A nanobody against the BRCT domain of a DNA ligase

A leucine at the end of the last helix lies between a hydrophobic patch and a cluster of glutamates on the BRCT domain of DNA ligase from Desulfitobacterium hafniense. This surface is the target for a nanobody. All structures and changes in binding described here are computed from predicted interfaces, not measured.

Target: AKPQIFAGKSIVVTGSLQRWDRHYVETMIEEFGGKAASSVSKKTAFVVAGEKAGSKLAKAKELGIPVLSEEEFAELLP

Starting nanobody: AVQLQASGGGFVQPGGSLRLSCAASGFTISDYVMGWFRQAPGKEREFVSSIYWRVDLTNYADSVKGRFTISRDNSKNTVYLQMNSLRAEDTATYYCAKITYDFRRGKLDYWGQGTQVTVSS

The predicted pose of the binder on its target:
Amino acid sequence: AKPQIFAGKSIVVTGSLQRWDRHYVETMIEEFGGKAASSVSKKTAFVVAGEKAGSKLAKAKELGIPVLSEEEFAELLP
Amino acid sequence: AVQLQASGGGFVQPGGSLRLSCAASGFTISDYVMGWFRQAPGKEREFVSSIYWRVDLTNYADSVKGRFTISRDNSKNTVYLQMNSLRAEDTATYYCAKITYDFRRGKLDYWGQGTQVTVSS
């Protein structure tokens, strides 16, 4: 079983990623105990953003939600 | 140049406590995932704990969860590992690491010198 490093964390993935597709990253988030959410809210722990991330990135910046690149997200994985 | 200096190890009886420190230079710890690893003689280096300030994320190996606490002091550019309820199995050299990832090269962790922790009656 995978360690539950994202337990209790709602995470949004948006935009065009470089190495991984968005669905794969969302699957990893859930395997590690998080929730891959479709929209950004004040309860969102962080957003993983690729290029052309659009309105979800704008919402994250508005709400002060941390935004990570794909590589920064990879640094969190065991 | 990146440097990590771990300290605070020593000899302690089972059930005791130690606090390890990792002073960093050449980079700002709050920008990176910082971690503690340990290696007992004849064993592979294993993950103990990690911290990432930007997303308020801490993680622990199952074997230390509830007993060890990772923390940081950004003003001193220092990461700590508070180790309570120590057991003989915690005996190891403990290393602090700056964890990084590069899609071309993979994980490019930087380790400092370790500090010895010995738990024995």
């Amino acid at each position: 079983a995978k360690p539950q490093i994202f337990a209790g964390k709602s995470i949004v993935v948006t935009g065009s990623l470089q190495r991984w597709d968005r669905h794969y990253v969302e699957t990893m988030i859930e395997e590690f105990g998080g929730k891959a959410a479709s929209s950004v809210s004040k309860k969102t722990a962080f957003v993983v953003a690729g290029e052309k991330a659009g309105s979800k990135l704008a919402k994250a910046k508005e709400l002060g939600i941390p935004v990570l690149s794909e590589e920064e997200f990879a640094e969190l994985l065991p | 140049a990146v440097q990590l200096q771990a300290s605070g190890g020593g000899f302690v009886q089972p059930g005791g406590s130690l606090r390890l420190s990792c002073a960093a230079s050449g980079f700002t710890i709050s920008d990176y995932v910082m971690g503690w690893f340990r290696q007992a003689p004849g064993k592979e280096r294993e993950f103990v704990s990690s911290i990432y300030w930007r997303v308020d994320l801490t993680n622990y190996a199952d074997s230390v969860k509830g007993r060890f606490t990772i923390s940081r002091d950004n003003s001193k550019n220092t990461v700590y590992l508070q180790m309570n309820s120590l057991r003989a199995e915690d005996t190891a050299t403990y290393y602090c690491a700056k964890i990084t990832y590069d899609f071309r090269r993979g994980k490019l962790d930087y380790w400092g010198q370790g500090t010895q922790v010995t738990v024995s009656s």

Numbering runs sequentially along each chain, and all mutations are in the nanobody. Its CDR2 loop covers the hydrophobic patch, including that leucine, target Leu76, while CDR3 lies along the glutamates. Each design is made from the best so far, the working design, and compared with it.

Tyr52Ile, Phe103Ile and Arg104Lys together weaken the modelled interaction. They remove one ring from target Leu68 and Leu76 and another from target Arg19, Glu70 and Glu71. The new complex cannot be placed reliably, so lost packing is only a plausible cause.

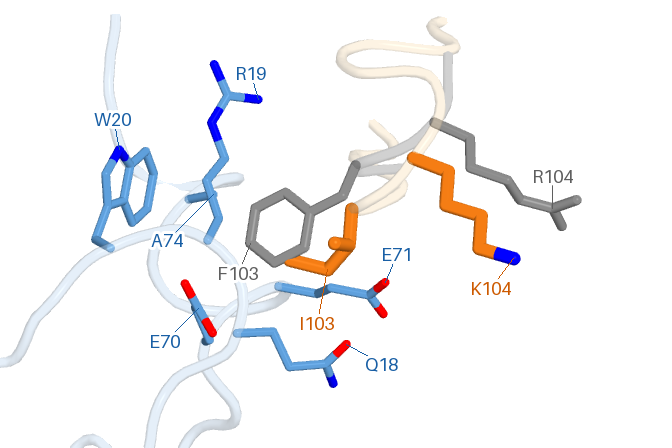
Phe103Ile and Arg104Lys, old side chains gray and new ones orange, with target Arg19, Glu70 and Glu71 in blue. Only one of the repeated predictions is pictured each time, with dashes for its possible hydrogen bonds; a bond that most other predictions lack is treated as absent in the text.

Arg54Tyr, Asp56His and Thr100Glu are expected to hurt. The binder's Arg54 hydrogen-bonds to the backbone of target Val67 and pairs with target Glu72. The new pose is uncertain, but tyrosine cannot keep that salt bridge, and the added glutamate may repel target Glu75.

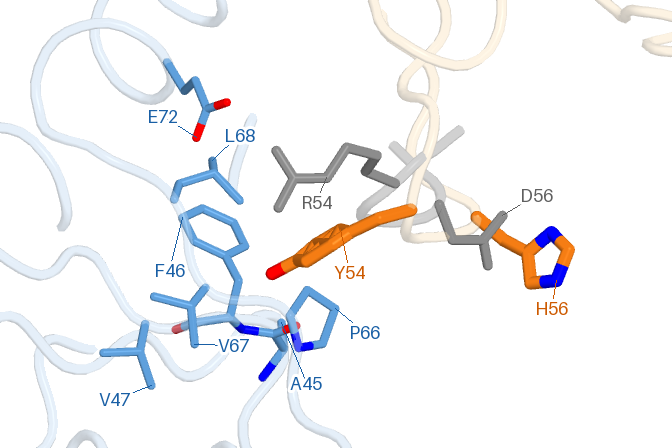
Arg54Tyr and Asp56His laid onto the earlier pose, with target Val67, Leu68 and Glu72.

A design with Leu57Val, Thr100Glu and Phe103His scores below the start. It shortens the side chain resting on target Phe6, Lys9 and Leu76 and makes the ring beside target Arg19 more polar. No dependable structure shows which matters.

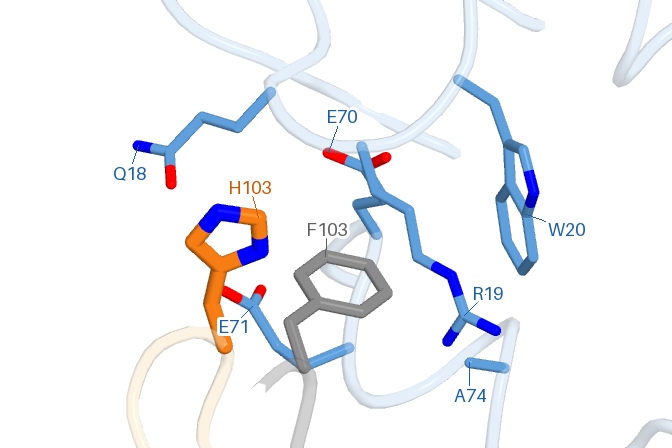
Phe103His with target Arg19, Glu70 and Glu71.

Tyr52Arg, Arg104Lys and Asp109Tyr leave the modelled interaction about unchanged and are not kept. Arg52 trades packing on target Leu68 for a salt bridge with target Glu72, while CDR3 loses backbone hydrogen bonds to target Glu71 and Glu75. Gains and losses may cancel. Binder positions 104 and 109 make no lasting contact.

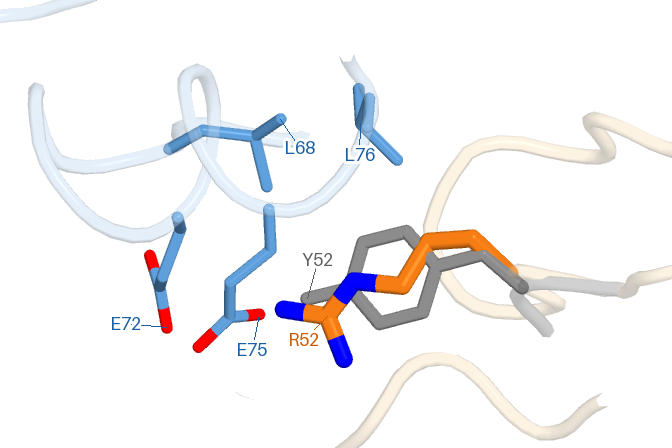
Tyr52Arg with target Leu68, Glu72 and Leu76.

With Val33His, Arg54Asp and Phe103Val, the nanobody is expected to be a weaker binder. Its placement is unclear, but aspartate would face target Glu72 with a like charge, and valine offers target Arg19 less surface than a ring.

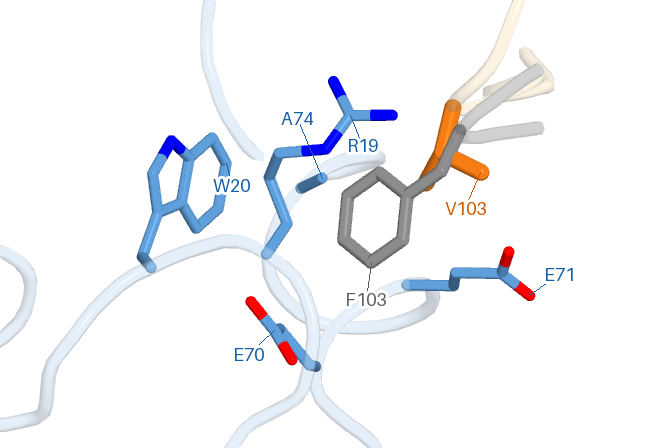
Phe103Val on the earlier pose, with target Arg19, Glu70 and Glu71.

The modelled interaction gets weaker with Tyr52Leu, Tyr101Asn and Phe103Gln. Three aromatic rings go at once, including the one against target Ala74 and Glu75. Small amides may replace the CDR3 rings poorly, though the new contacts are unresolved.

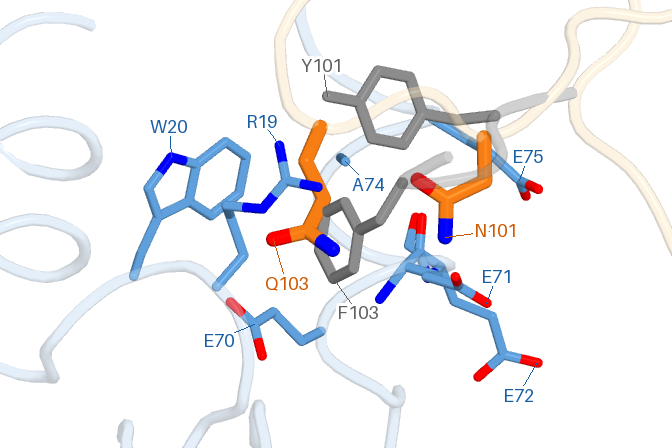
Tyr101Asn and Phe103Gln on the earlier pose, with target Arg19, Ala74 and Glu75.

Val33Asn, Asn59Phe and Lys107Pro score below the working design. The original residues rest on target Glu75, meet target Ile5 and graze target Glu75 and Leu77, respectively. Added bulk or a proline-constrained CDR3 could be responsible; the pose is too doubtful to say.

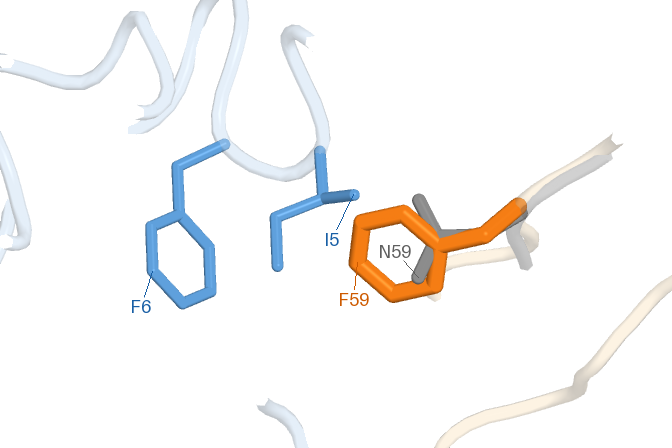
Asn59Phe on the earlier pose, with target Ile5 and Phe6.

Combining Val33Glu, Val55Ile and Leu108Tyr is expected to hurt. Binder Val33 lies against target Glu75, where another carboxylate could be repelled, and binder Val55 against target Phe46 and Leu68. No reliable complex emerges, and the effects cannot be separated.

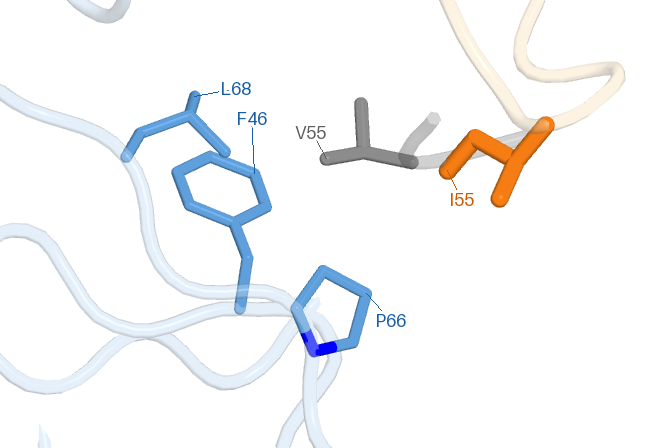
Val55Ile on the earlier pose, with target Phe46, Pro66 and Leu68.

Val55Ile alone strengthens the modelled interaction and enters the working design. Isoleucine keeps the contacts with target Phe46 and Leu68 and also reaches Pro66 and Leu76, so its extra carbon appears to fill the hydrophobic patch better. The preceding loss therefore probably arises from its companion mutations.

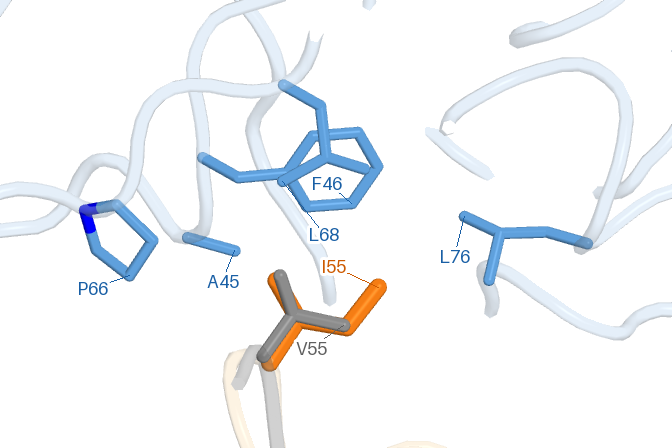
Val55Ile with target Phe46, Pro66, Leu68 and Leu76.

Leu57Arg, Tyr101Lys and Phe103Asn score far below this new working design. Leucine's contacts with target Phe6, Lys9 and Leu76 suggest a poor home for a positive charge, and both CDR3 rings that lie on the target helix disappear. The resulting geometry is uncertain.

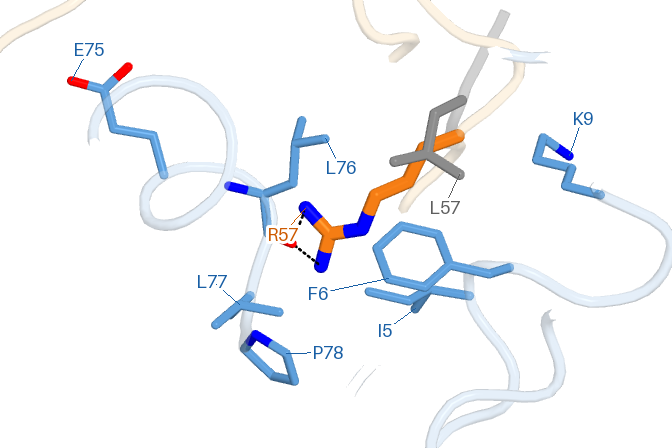
Leu57Arg with target Phe6, Lys9 and Leu76.

On its own, Tyr52Arg is expected to hurt. Arginine again pairs with target Glu72 and keeps Leu76 but gives up Leu68, while binder Leu57 loses target Lys9. The salt bridge apparently does not repay the lost packing.

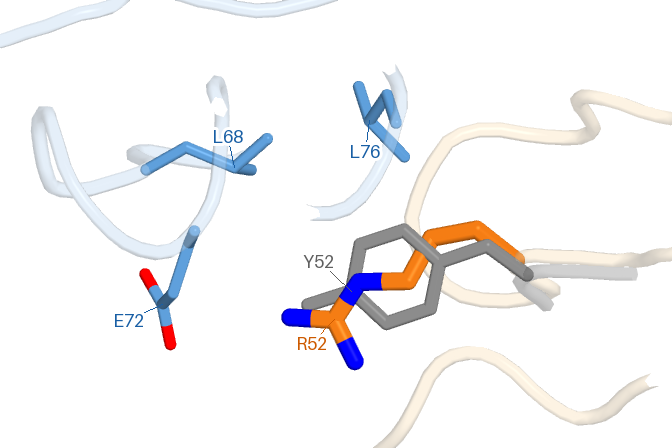
Tyr52Arg with target Leu68, Glu72 and Leu76.

Val33Leu, Tyr101Val and Asp102Arg make the modelled interaction much weaker. Binder Asp102 sits near target Glu71, so reversing its charge looks attractive, but the ring on target Ala74 goes too. Without a trustworthy pose, the cause stays open.

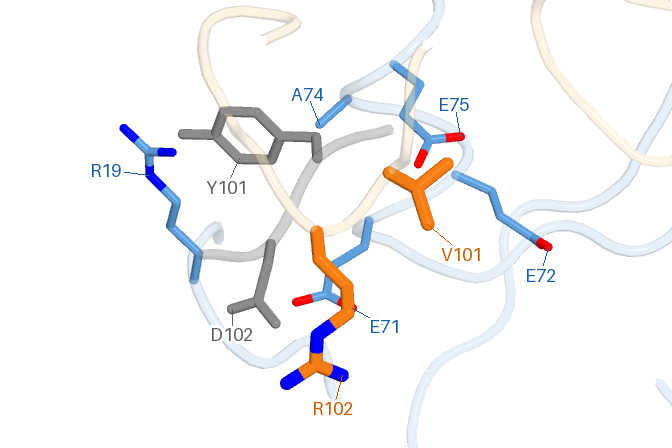
Tyr101Val and Asp102Arg on the earlier pose, with target Glu71, Ala74 and Glu75.

The design carrying Val33Tyr, Arg54Ile and Phe103Arg is expected to be a much weaker binder. Isoleucine cannot reproduce arginine's bonds to target Val67 and Glu72, and a positive charge replaces the ring against target Arg19 and Trp20. Both explanations rest on the old contacts, since the new ones are undetermined.

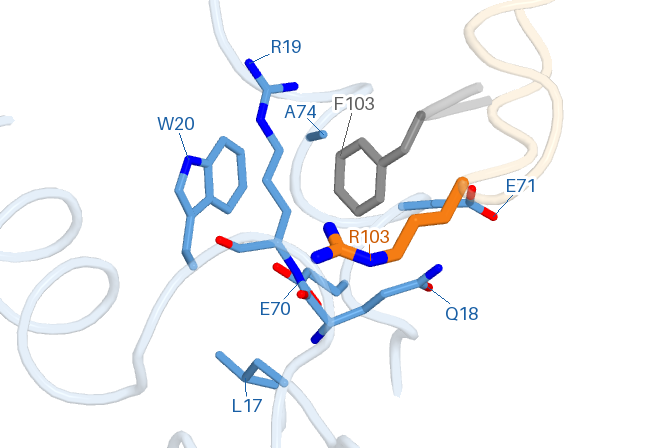
Phe103Arg on the earlier pose, with target Arg19, Trp20 and Glu70.

Ile99Leu, Tyr101Phe and Asp102Met score far below the working design. They alter the CDR3 stretch beside target Glu71, Ala74 and Glu75 and leave no clear pose. The old contacts do not explain so large a loss.

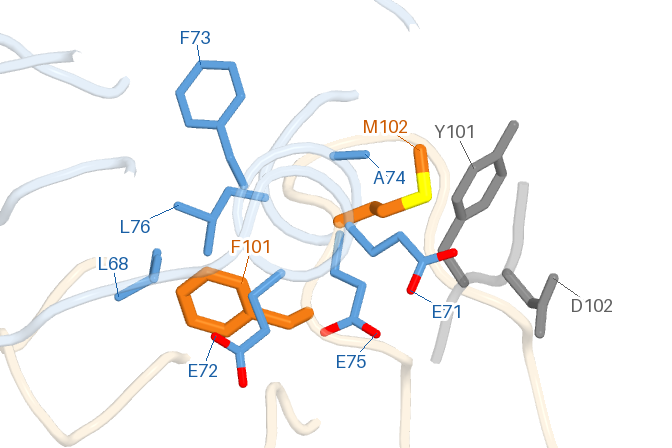
Tyr101Phe and Asp102Met on the earlier pose, with target Glu71, Ala74 and Glu75.

With Val33Leu, Thr58Ile and Asp109Tyr, the modelled interaction gets much stronger, and all three are carried forward. Leu33 rests on target Leu76, which valine only brushed, while binder positions 58 and 109 remain without stable contacts. Binder Lys107 gains hydrogen bonds to the backbone of target Glu75 and Leu77, and binder Phe103 reaches target Gln18. In exchange, the binder's Ile55 loses target Leu76, its Phe103 loses target Ala74, and its Tyr101 loses a backbone hydrogen bond to target Glu75. The interface seems to resettle, and no single mutation can take the credit.

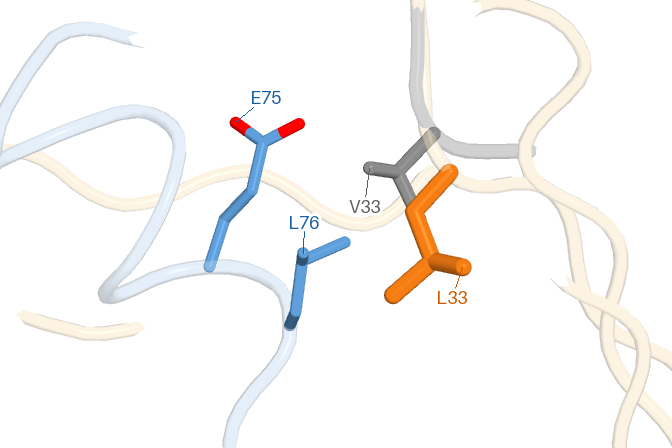
Val33Leu with target Glu75 and Leu76.

Leu33Val, Tyr101His and Phe103Pro are expected to hurt greatly. They shorten the side chain on target Leu76 and replace a tyrosine now hydrogen-bonded to target Arg19. Proline also lacks an amide hydrogen, which may disrupt the backbone bonding of binder position 103 to target Glu71, although the new arrangement is unsettled.

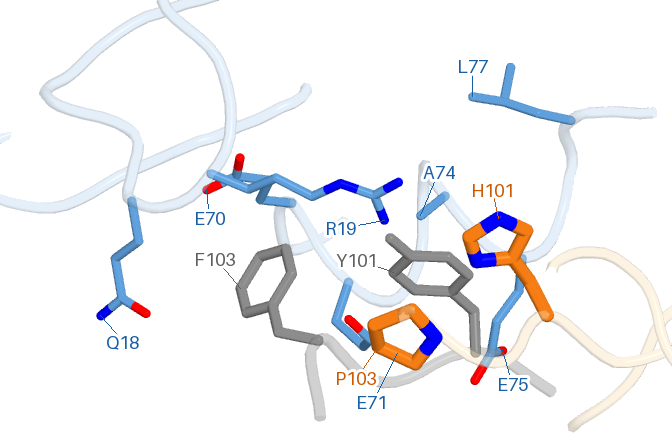
Tyr101His and Phe103Pro with target Arg19, Glu71 and Glu75.

Met34Ile, Tyr52Gln and Tyr101Phe score above the working design and are kept. Phe101 gives up the hydrogen bond to target Arg19 but lies against Glu71 as well as Ala74 and Glu75. Gln52 retains target Leu76 without Leu68, and binder Ile34 makes no persistent contact. Elsewhere, binder Ile55 regains target Leu76, binder Lys107 settles against target Glu75, and target Lys9 exchanges packing with binder Leu57 for a salt bridge with binder Asp56. The gain belongs to the set, since Tyr101Phe also appears in an earlier design that scores poorly.

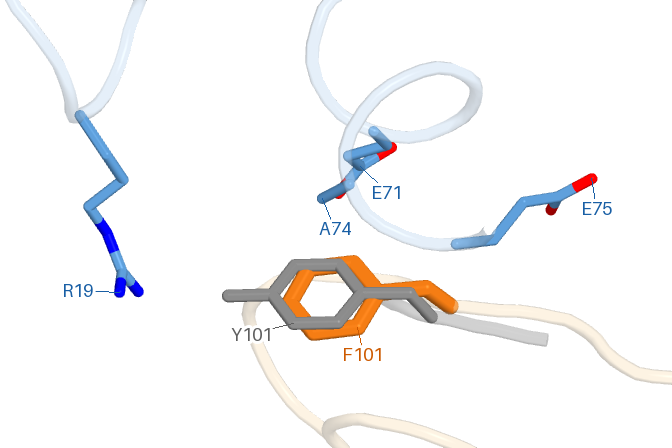
Tyr101Phe with target Arg19, Glu71, Ala74 and Glu75.

This design is the best overall and is expected to be a much stronger binder than the start. It carries Val33Leu, Met34Ile, Tyr52Gln, Val55Ile, Thr58Ile, Tyr101Phe and Asp109Tyr, and its interface is predicted with confidence.

Final nanobody: AVQLQASGGGFVQPGGSLRLSCAASGFTISDYLIGWFRQAPGKEREFVSSIQWRIDLINYADSVKGRFTISRDNSKNTVYLQMNSLRAEDTATYYCAKITFDFRRGKLYYWGQGTQVTVSS

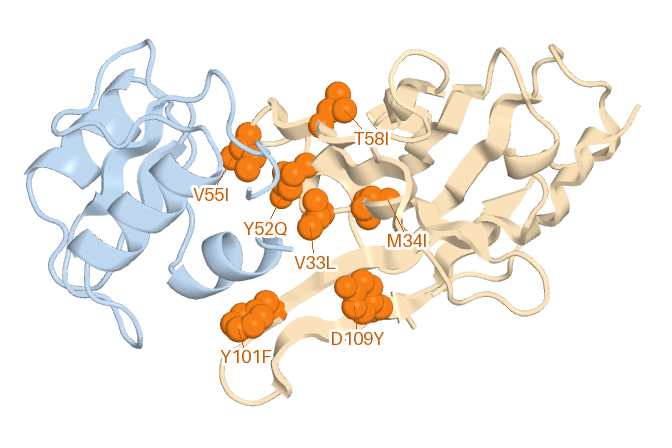
The final complex, target pale blue and nanobody pale orange, with mutated side chains as orange spheres.

The predictions favor aliphatic side chains around target Leu76: leucine at binder positions 33 and 57, and isoleucine at 55, the only improvement isolated by a single mutation. Binder position 52 accepts tyrosine or, in the final combination, glutamine. Along the target's acidic helix, they favor phenylalanine or tyrosine at binder position 101 and phenylalanine at 103. Polar anchors complete the interface, with binder Arg54 and Lys107 bonding to target backbone and binder Asp56 pairing with target Lys9.

The predictions give no reason to add arginine simply because the site is acidic. They also argue against replacing binder Arg54 or Phe103 and against placing new carboxylates near target Glu72 or Glu75, though these last warnings come from mutations made only in combination.